# A nanobody for proteasome assembly chaperone 3

Let's begin with a tyrosine. It sits on a strand of our target, proteasome assembly chaperone 3, in a site rich in leucines and valines, and it offers a binder both an aromatic ring to lean on and a hydroxyl for hydrogen bonding.

Here is the target: MAEAFPLRTQQFEATIAGVTTSFLLTAYADRILVVATQLGTLGTVLQARAEAALDSPASYSVDALLGRRGEPALDLAARRLAEELAAAGCRRPLLLCLGLREHSLAVVRPLVEAVLSHPVW

And here is our starting nanobody: QVKLEESGGGLVQAGGSLRLSCAASGRTFSILEMGWFRQTPGKERELVAAILWQLGLTHYADSVKGRFTISRDNAKSTVYLQMNSLKPEDTAVYYCAALLLTSLSKYWGPGTQVTVSS

Predicted complex (target, then binder):
Amino acid sequence: MAEAFPLRTQQFEATIAGVTTSFLLTAYADRILVVATQLGTLGTVLQARAEAALDSPASYSVDALLGRRGEPALDLAARRLAEELAAAGCRRPLLLCLGLREHSLAVVRPLVEAVLSHPVW
Amino acid sequence: QVKLEESGGGLVQAGGSLRLSCAASGRTFSILEMGWFRQTPGKERELVAAILWQLGLTHYADSVKGRFTISRDNAKSTVYLQMNSLKPEDTAVYYCAALLLTSLSKYWGPGTQVTVSS
């Protein structure tokens, strides 16, 4: 007997900048996992978390846990999603896995829109 | 495709320990995450612990934090659950699960019974 998956999860495909992209969003008790892959790989992994020591909700740290550091478009994706999580009342850090063909705003902007249209928070 | 095989379940007295193992075979290079879920009769399957494969990042249900430890052996494509300080409430069928990157599909093992007697 098949059981429903016990975690809040959204899985879908969307065309992002002309490329079929597979998405998986999962809510864990201690973090939100977002995977978007065009290449079937994990790619770059970023973690975004709110700076709890400041009274400014716009202060987020973004760390590259895997892959190249200093990718402005990917950093923007992580920050934008973390801001929307915080706006929705979700204090869990974001773990963002991006297996993309190119790291540009042309890809990141529609990618972020697709993720935000399927919330698990 | 991946096949999962659990072992290590059984009967143990409260306060005791068990170690579950789950070996993955097949296309294991694309594993994103592996973990353990449990189910008691009449209830939904619940997360116990999960490990994000490449990074080793772990997640735990609040009810098992400090008592259970998930770990992995990359070379053997095997995930372990060390269960200490077991309580009767931990009695359940424990299922191994894997989530793969290439298909984003979830695979389940057949499950192994853990019974904790008072």

Every structure and binding outcome here is a computed prediction, with nothing measured. Residues are numbered sequentially along each chain, without an antibody numbering scheme.

Our tyrosine is target Tyr28. It forms a hydrogen bond with the binder's Glu33 and touches the binder's Leu47 and His59. Elsewhere, leucines from the binding loops CDR2 and CDR3 cover largely nonpolar surface. Each round makes one replacement in the best design so far and is judged against that design.

## 1. Aspartate at position 55

We put aspartate in place of Leu55, a CDR2 residue that rests against target Val45 and Leu65. The variant ranks lower, so leucine stays. The model cannot place this variant reliably, but a short, charged side chain is probably a poor partner for two hydrocarbon ones.

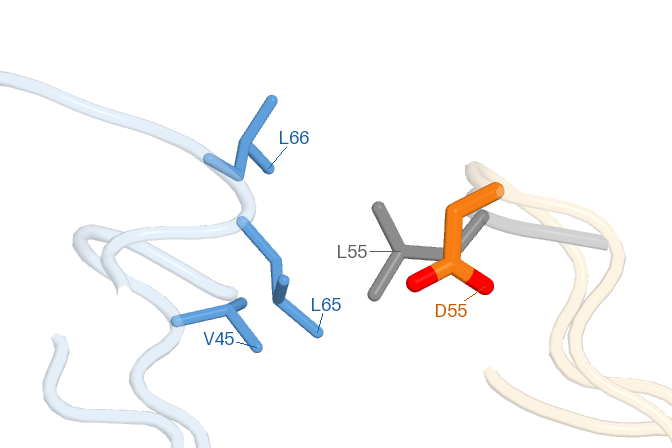
Aspartate (orange) in place of binder Leu55 (gray), overlaid on the earlier pose, with target Val45, Leu65 and Leu66 in blue. Only one of the repeated predictions is pictured each time, with dashes for its possible hydrogen bonds; only those that persist from model to model count as bonds in the text.

## 2. Proline at position 32

In CDR1, we try proline in place of Leu32, which only grazes target Leu24, Val35 and Leu42. The calculation disfavors it, and we keep leucine. No dependable binding arrangement emerges. Perhaps leucine's reach, or its support of the loop, matters more than those light contacts suggest.

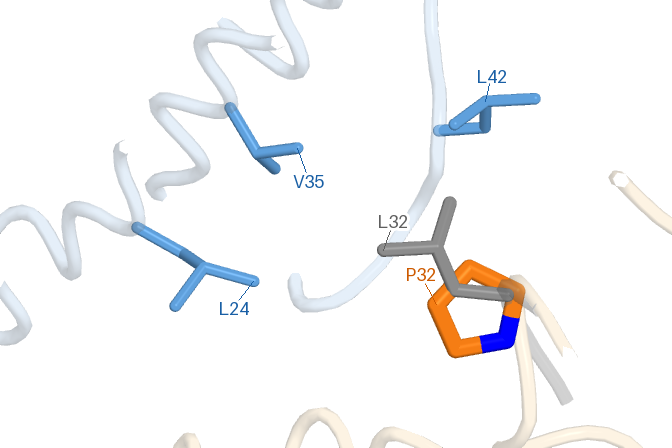
Proline in place of binder Leu32, overlaid on the earlier pose, with target Leu24, Val35 and Leu42.

## 3. Proline at position 57

Now consider proline in place of Leu57, which lies against target Leu95 from CDR2. This scores below the starting design and is dropped. Its position on the target is uncertain. Proline restricts the backbone and offers less side chain, and either could be the cause.

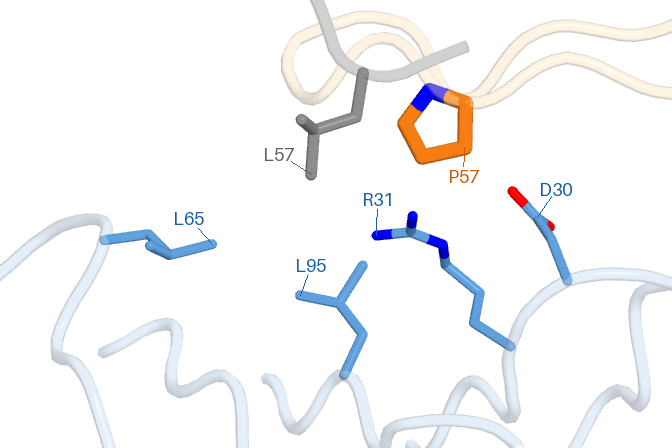
Proline in place of binder Leu57, with target Asp30, Arg31, Leu65 and Leu95.

## 4. Glutamate at position 55

Next comes glutamate in place of Leu55, the CDR2 partner of target Val45 and Leu65. It is expected to reduce affinity, so leucine remains. We have no trustworthy new contacts, but glutamate's extra length over aspartate brings no rescue, which suggests that this patch is unsuited to negative charge.

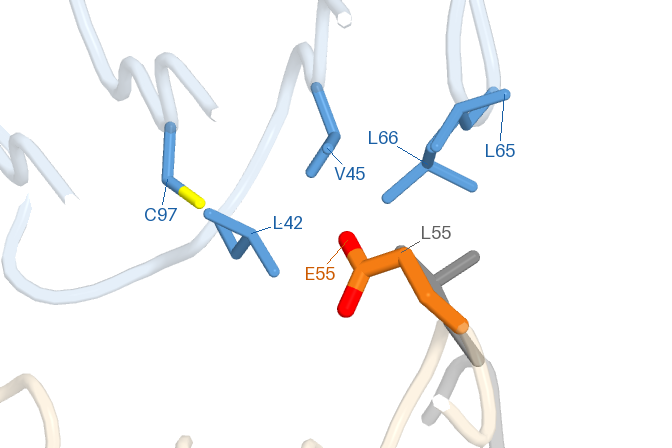
Glutamate in place of binder Leu55, with target Leu42, Val45, Leu65, Leu66 and Cys97.

## 5. Serine at position 104

Over in CDR3, we put serine in place of Leu104. This leucine nestles against target Ser22, Phe23 and Leu24 and makes a backbone hydrogen bond to target Gln11. The variant underperforms in silico, and we set it aside. Its pose is unresolved. Serine could in principle keep a backbone bond, so the likelier loss is leucine's nonpolar bulk.

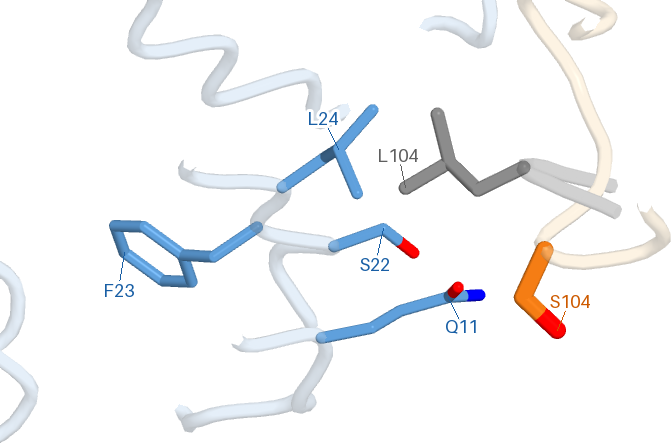
Serine in place of binder Leu104, overlaid on the earlier pose, with target Gln11, Ser22, Phe23 and Leu24.

## 6. Phenylalanine at position 55

What about phenylalanine in place of Leu55, facing target Val45 and Leu65? It ranks lower, and the starting design stands. Without a reliable pose we can only infer, but the three replacements here suggest that the patch selects for shape as well as nonpolar character. A flat, rigid ring may fit less well than leucine's forked tip.

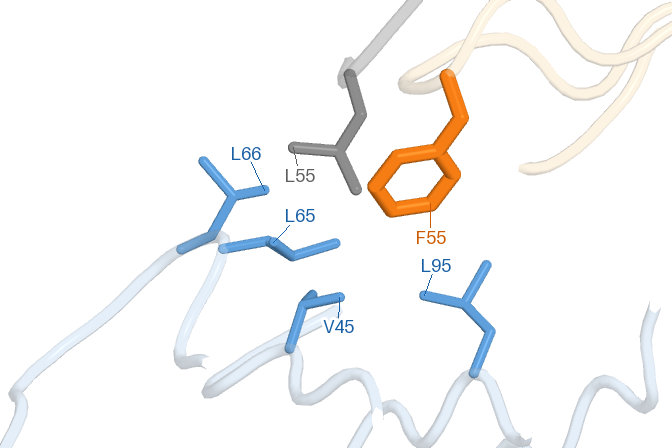
Phenylalanine in place of binder Leu55, with target Val45, Leu65, Leu66 and Leu95.

## 7. Asparagine at position 103

We try asparagine in place of Ser103, a CDR3 residue that just brushes target Gln11. This scores above the starting design and becomes the best design so far. Asparagine lightly touches both Gln11 and Ser22 on the target. Its longer, polar side chain may suit this polar spot, although such faint contacts hardly explain the gain.

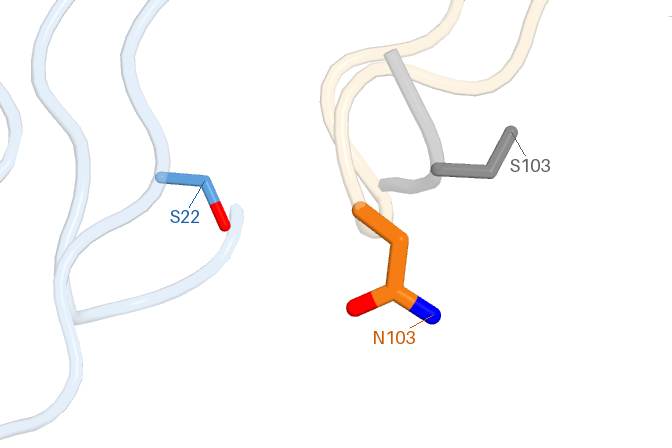
Asparagine in place of binder Ser103, with target Ser22.

## 8. Valine at position 32

Carrying Asn103 forward, we put valine in place of Leu32, which now skims target Val35 and Leu42. The variant ranks far lower and is discarded. The model settles on no convincing complex. Valine and proline are both nonpolar but reach less far than leucine, so length may be what this CDR1 position needs.

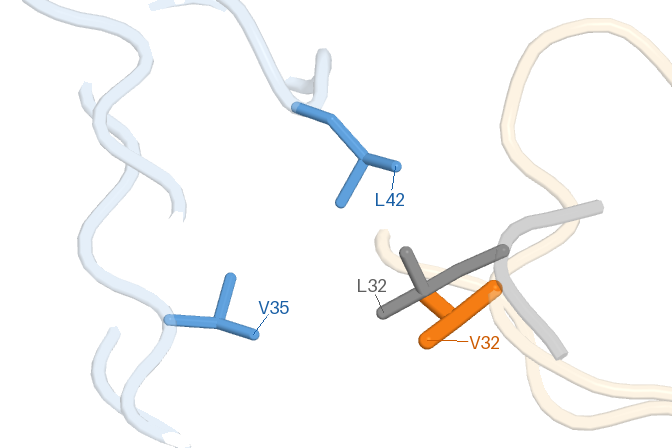
Valine in place of binder Leu32, with target Val35 and Leu42.

## 9. Tyrosine at position 54

In CDR2, we test tyrosine in place of Gln54, which at this stage has only a glancing contact with target Leu66. The replacement is disfavored by the calculation, so glutamine stays. Tyrosine does settle against target Leu42, so the contacts don't explain the result. Notice that a firmer local contact need not improve the whole design.

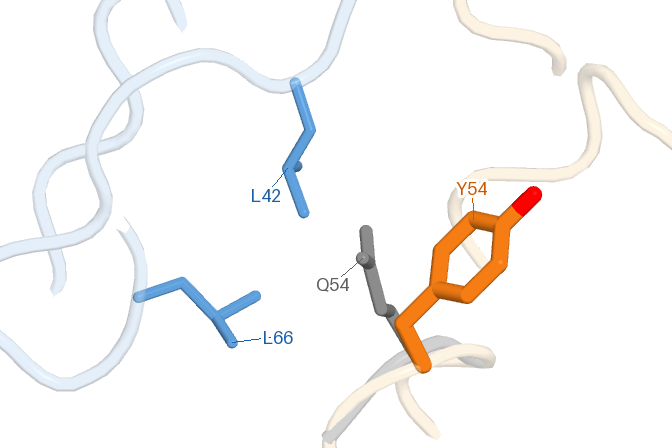
Tyrosine in place of binder Gln54, with target Leu42 and Leu66.

## 10. Valine at position 58

Further along CDR2 comes valine in place of Thr58, which scarcely reaches target Asp30. The two designs rank about the same, and we retain threonine. Valine brushes target Arg31, while binder Leu47, Leu55 and Leu57 lose their packing against target Tyr28, Val45 and Leu95, respectively. Valine's similar shape may make it tolerable, though why those losses carry no clear cost is unexplained.

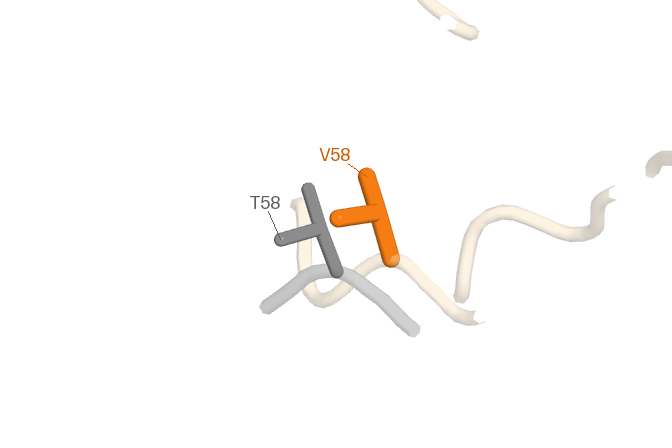
Valine in place of binder Thr58, with no target residue near enough to draw.

## 11. Aspartate at position 104

Now we put aspartate in place of Leu104, which still covers target Ser22, Phe23 and Leu24 and keeps its backbone bond to target Gln11. This is expected to reduce affinity sharply, and leucine stays. The variant cannot be positioned with confidence. Together with serine, it points to a need for nonpolar bulk, and burying a charge would plausibly add a further penalty.

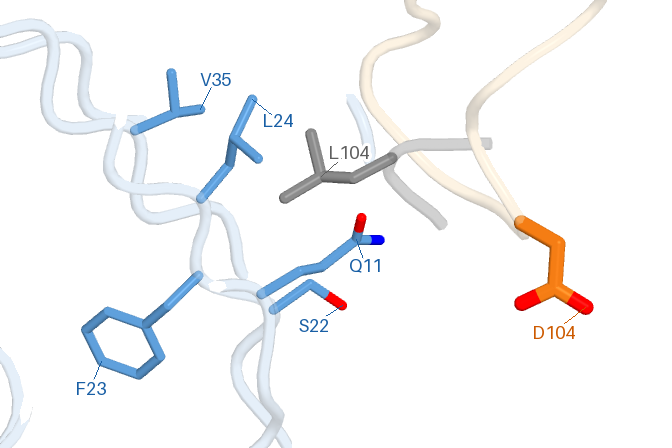
Aspartate in place of binder Leu104, overlaid on the earlier pose, with target Gln11, Ser22, Phe23, Leu24 and Val35.

## 12. Phenylalanine at position 101

This round brings phenylalanine in place of Leu101, where CDR3 meets a target loop at Thr41 and Leu42. It scores below the best design so far and is not kept. The ring preserves both contacts and extends to target Gly40. It touches more of the loop, then, but perhaps fits its contour less comfortably.

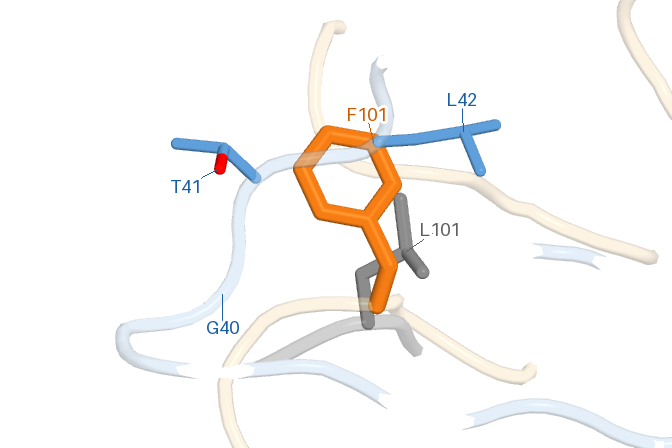
Phenylalanine in place of binder Leu101, with target Gly40, Thr41 and Leu42.

## 13. Glycine at position 52

Take glycine in place of Leu52, a CDR2 residue in marginal contact with target Leu95. The calculation strongly disfavors it, so we keep leucine. No clear binding geometry comes out. Glycine removes the side chain and frees the backbone, so one reasonable inference is that Leu52 helps hold CDR2 in shape.

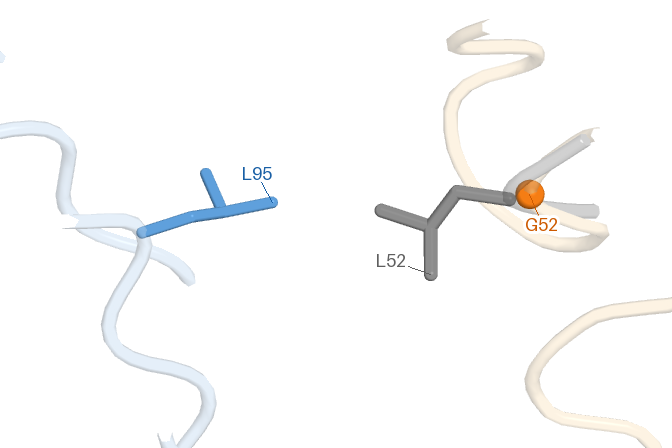
Glycine in place of binder Leu52, overlaid on the earlier pose, with target Leu95.

## 14. Tyrosine at position 103

We return to CDR3 with tyrosine in place of Asn103, which lightly touches target Gln11 and Ser22. The variant scores about level with the best design so far, and asparagine remains. Tyr103 makes a backbone hydrogen bond to target Gln11, and binder Leu32 gains packing against target Leu42, without a net benefit. This position seems to have room for quite different side chains.

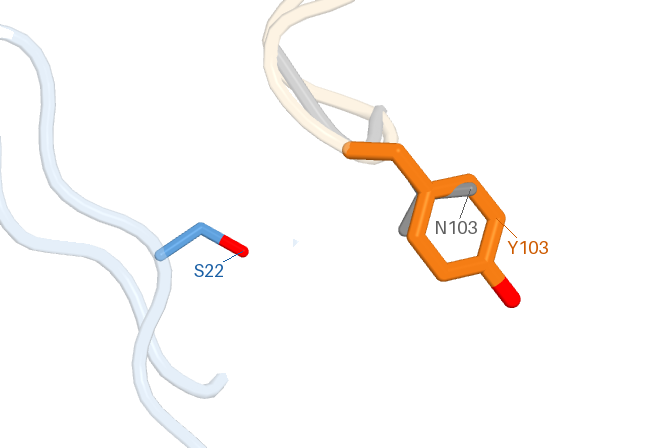
Tyrosine in place of binder Asn103, with target Ser22.

## 15. Isoleucine at position 99

Next is isoleucine in place of Leu99, a CDR3 residue resting on target Leu24. It outperforms the best design so far by a wide margin in silico, and we carry it forward.

Isoleucine still rests on target Leu24. The new contacts appear elsewhere: binder Phe37 now meets target Leu7, and binder Ala50 meets target Tyr28. Isoleucine has the same atoms as leucine but branches closer to the backbone, and that difference may let the neighboring face of the nanobody sit more snugly.

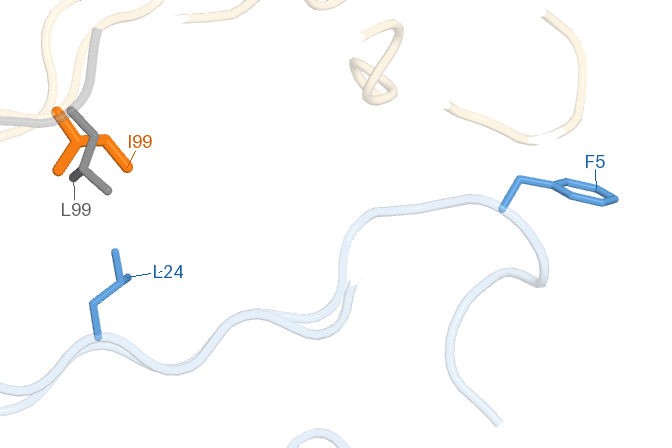
Isoleucine in place of binder Leu99, with target Phe5 and Leu24.

## 16. Isoleucine at position 33

In CDR1, we put isoleucine in place of Glu33, the hydrogen-bond partner of target Tyr28. The variant scores far below the best design so far, so glutamate stays. The modelled complex is too uncertain to read. Isoleucine's side chain cannot accept a hydrogen bond, however, and it may leave the tyrosine hydroxyl covered without a partner.

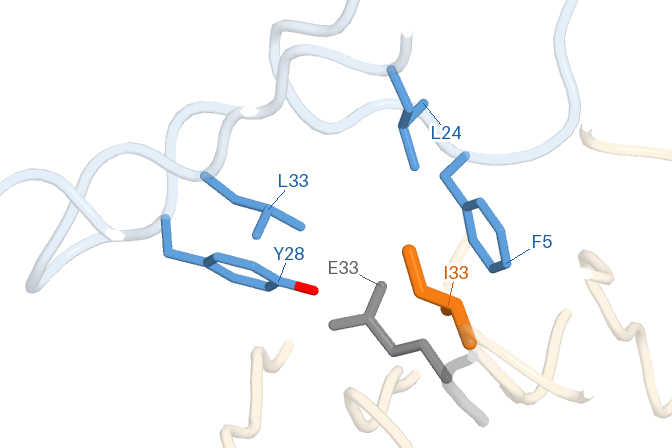
Isoleucine in place of binder Glu33, with target Phe5, Leu24, Tyr28 and Leu33.

## 17. Phenylalanine at position 101, alongside Ile99

With Ile99 now in the binder, we revisit phenylalanine in place of Leu101, which still lies against target Thr41 and Leu42. It ranks far lower, and leucine is retained. As before, the ring keeps those contacts and adds target Gly40. This time, though, binder Phe37, Ala50 and Gln54 lose their packing against target Leu7, Tyr28 and Leu42, respectively. The Phe37 and Ala50 contacts are the ones that come with Ile99, so the larger ring may undo that closer seating.

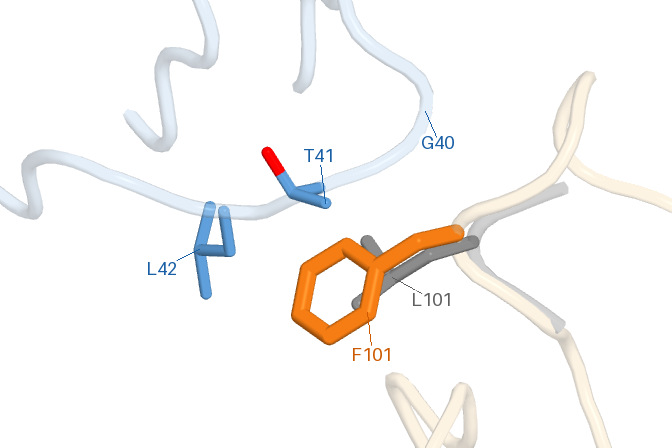
Phenylalanine in place of binder Leu101, with target Gly40, Thr41 and Leu42.

## 18. Arginine at position 105

We try arginine in place of Ser105, a CDR3 residue with no consistent target contact. The replacement is expected to enhance affinity, and we keep it. Arginine just reaches target Gln11, while binder Leu104 loses its backbone hydrogen bond to that residue. The long, polar side chain may shift how the loop sits, but the contacts alone don't account for the gain.

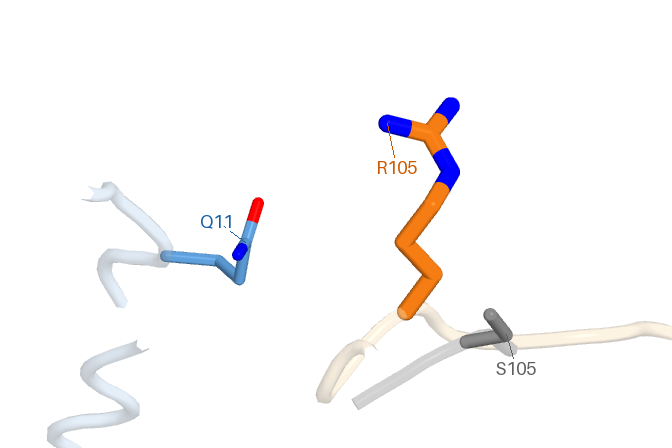
Arginine in place of binder Ser105, with target Gln11.

## The resulting design

The best design overall is this one: QVKLEESGGGLVQAGGSLRLSCAASGRTFSILEMGWFRQTPGKERELVAAILWQLGLTHYADSVKGRFTISRDNAKSTVYLQMNSLKPEDTAVYYCAAILLTNLRKYWGPGTQVTVSS

It carries isoleucine in place of Leu99, asparagine in place of Ser103 and arginine in place of Ser105, all in CDR3. It ranks far higher than the starting nanobody, and its interface is predicted with confidence.

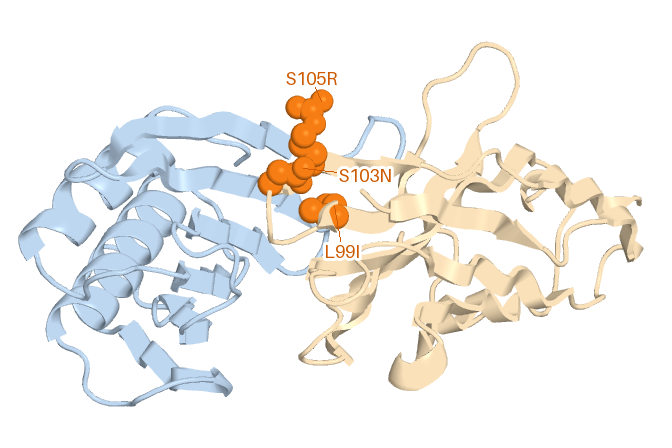
The whole final complex, with the target pale blue, the binder pale orange and the side chains that differ from the start as orange spheres.

## What this target wants from a binder

Come back to target Tyr28. The predictions favor giving it a hydrogen-bond partner, binder Glu33, with binder Leu47, Ala50 and His59 packed around it. In the final model, His59 also hydrogen-bonds to target Arg31, and the framework's Phe37 and Leu47 cover target Leu7. Of these binder residues, only Glu33 is tested by replacement.

Across the nonpolar surface, the predictions favor branched aliphatic side chains of particular shapes. The binder's Ile99 sits on target Leu24, its Leu55 on target Val45, and its Leu101 on target Thr41 and Leu42. Its Leu104 spans target Ser22, Phe23, Leu24, Val35 and Thr37. Leucine also beats the alternatives tried at binder positions 32, 52 and 57, even where it has little direct contact.

Near target Gln11, the predictions favor polar side chains longer than serine. These are binder Arg105 and Asn103, the latter now making the backbone hydrogen bond to Gln11. Tyrosine does about as well at 103.

As for what to avoid, the calculation disfavors acidic residues at binder positions 55 and 104, serine at 104, and the aromatic rings tried at 54, 55 and 101. It also disfavors proline at 32 or 57, valine at 32, glycine at 52 and isoleucine at 33. On these predictions, you do best by matching the shape of the nonpolar surface and keeping a polar partner for the tyrosine.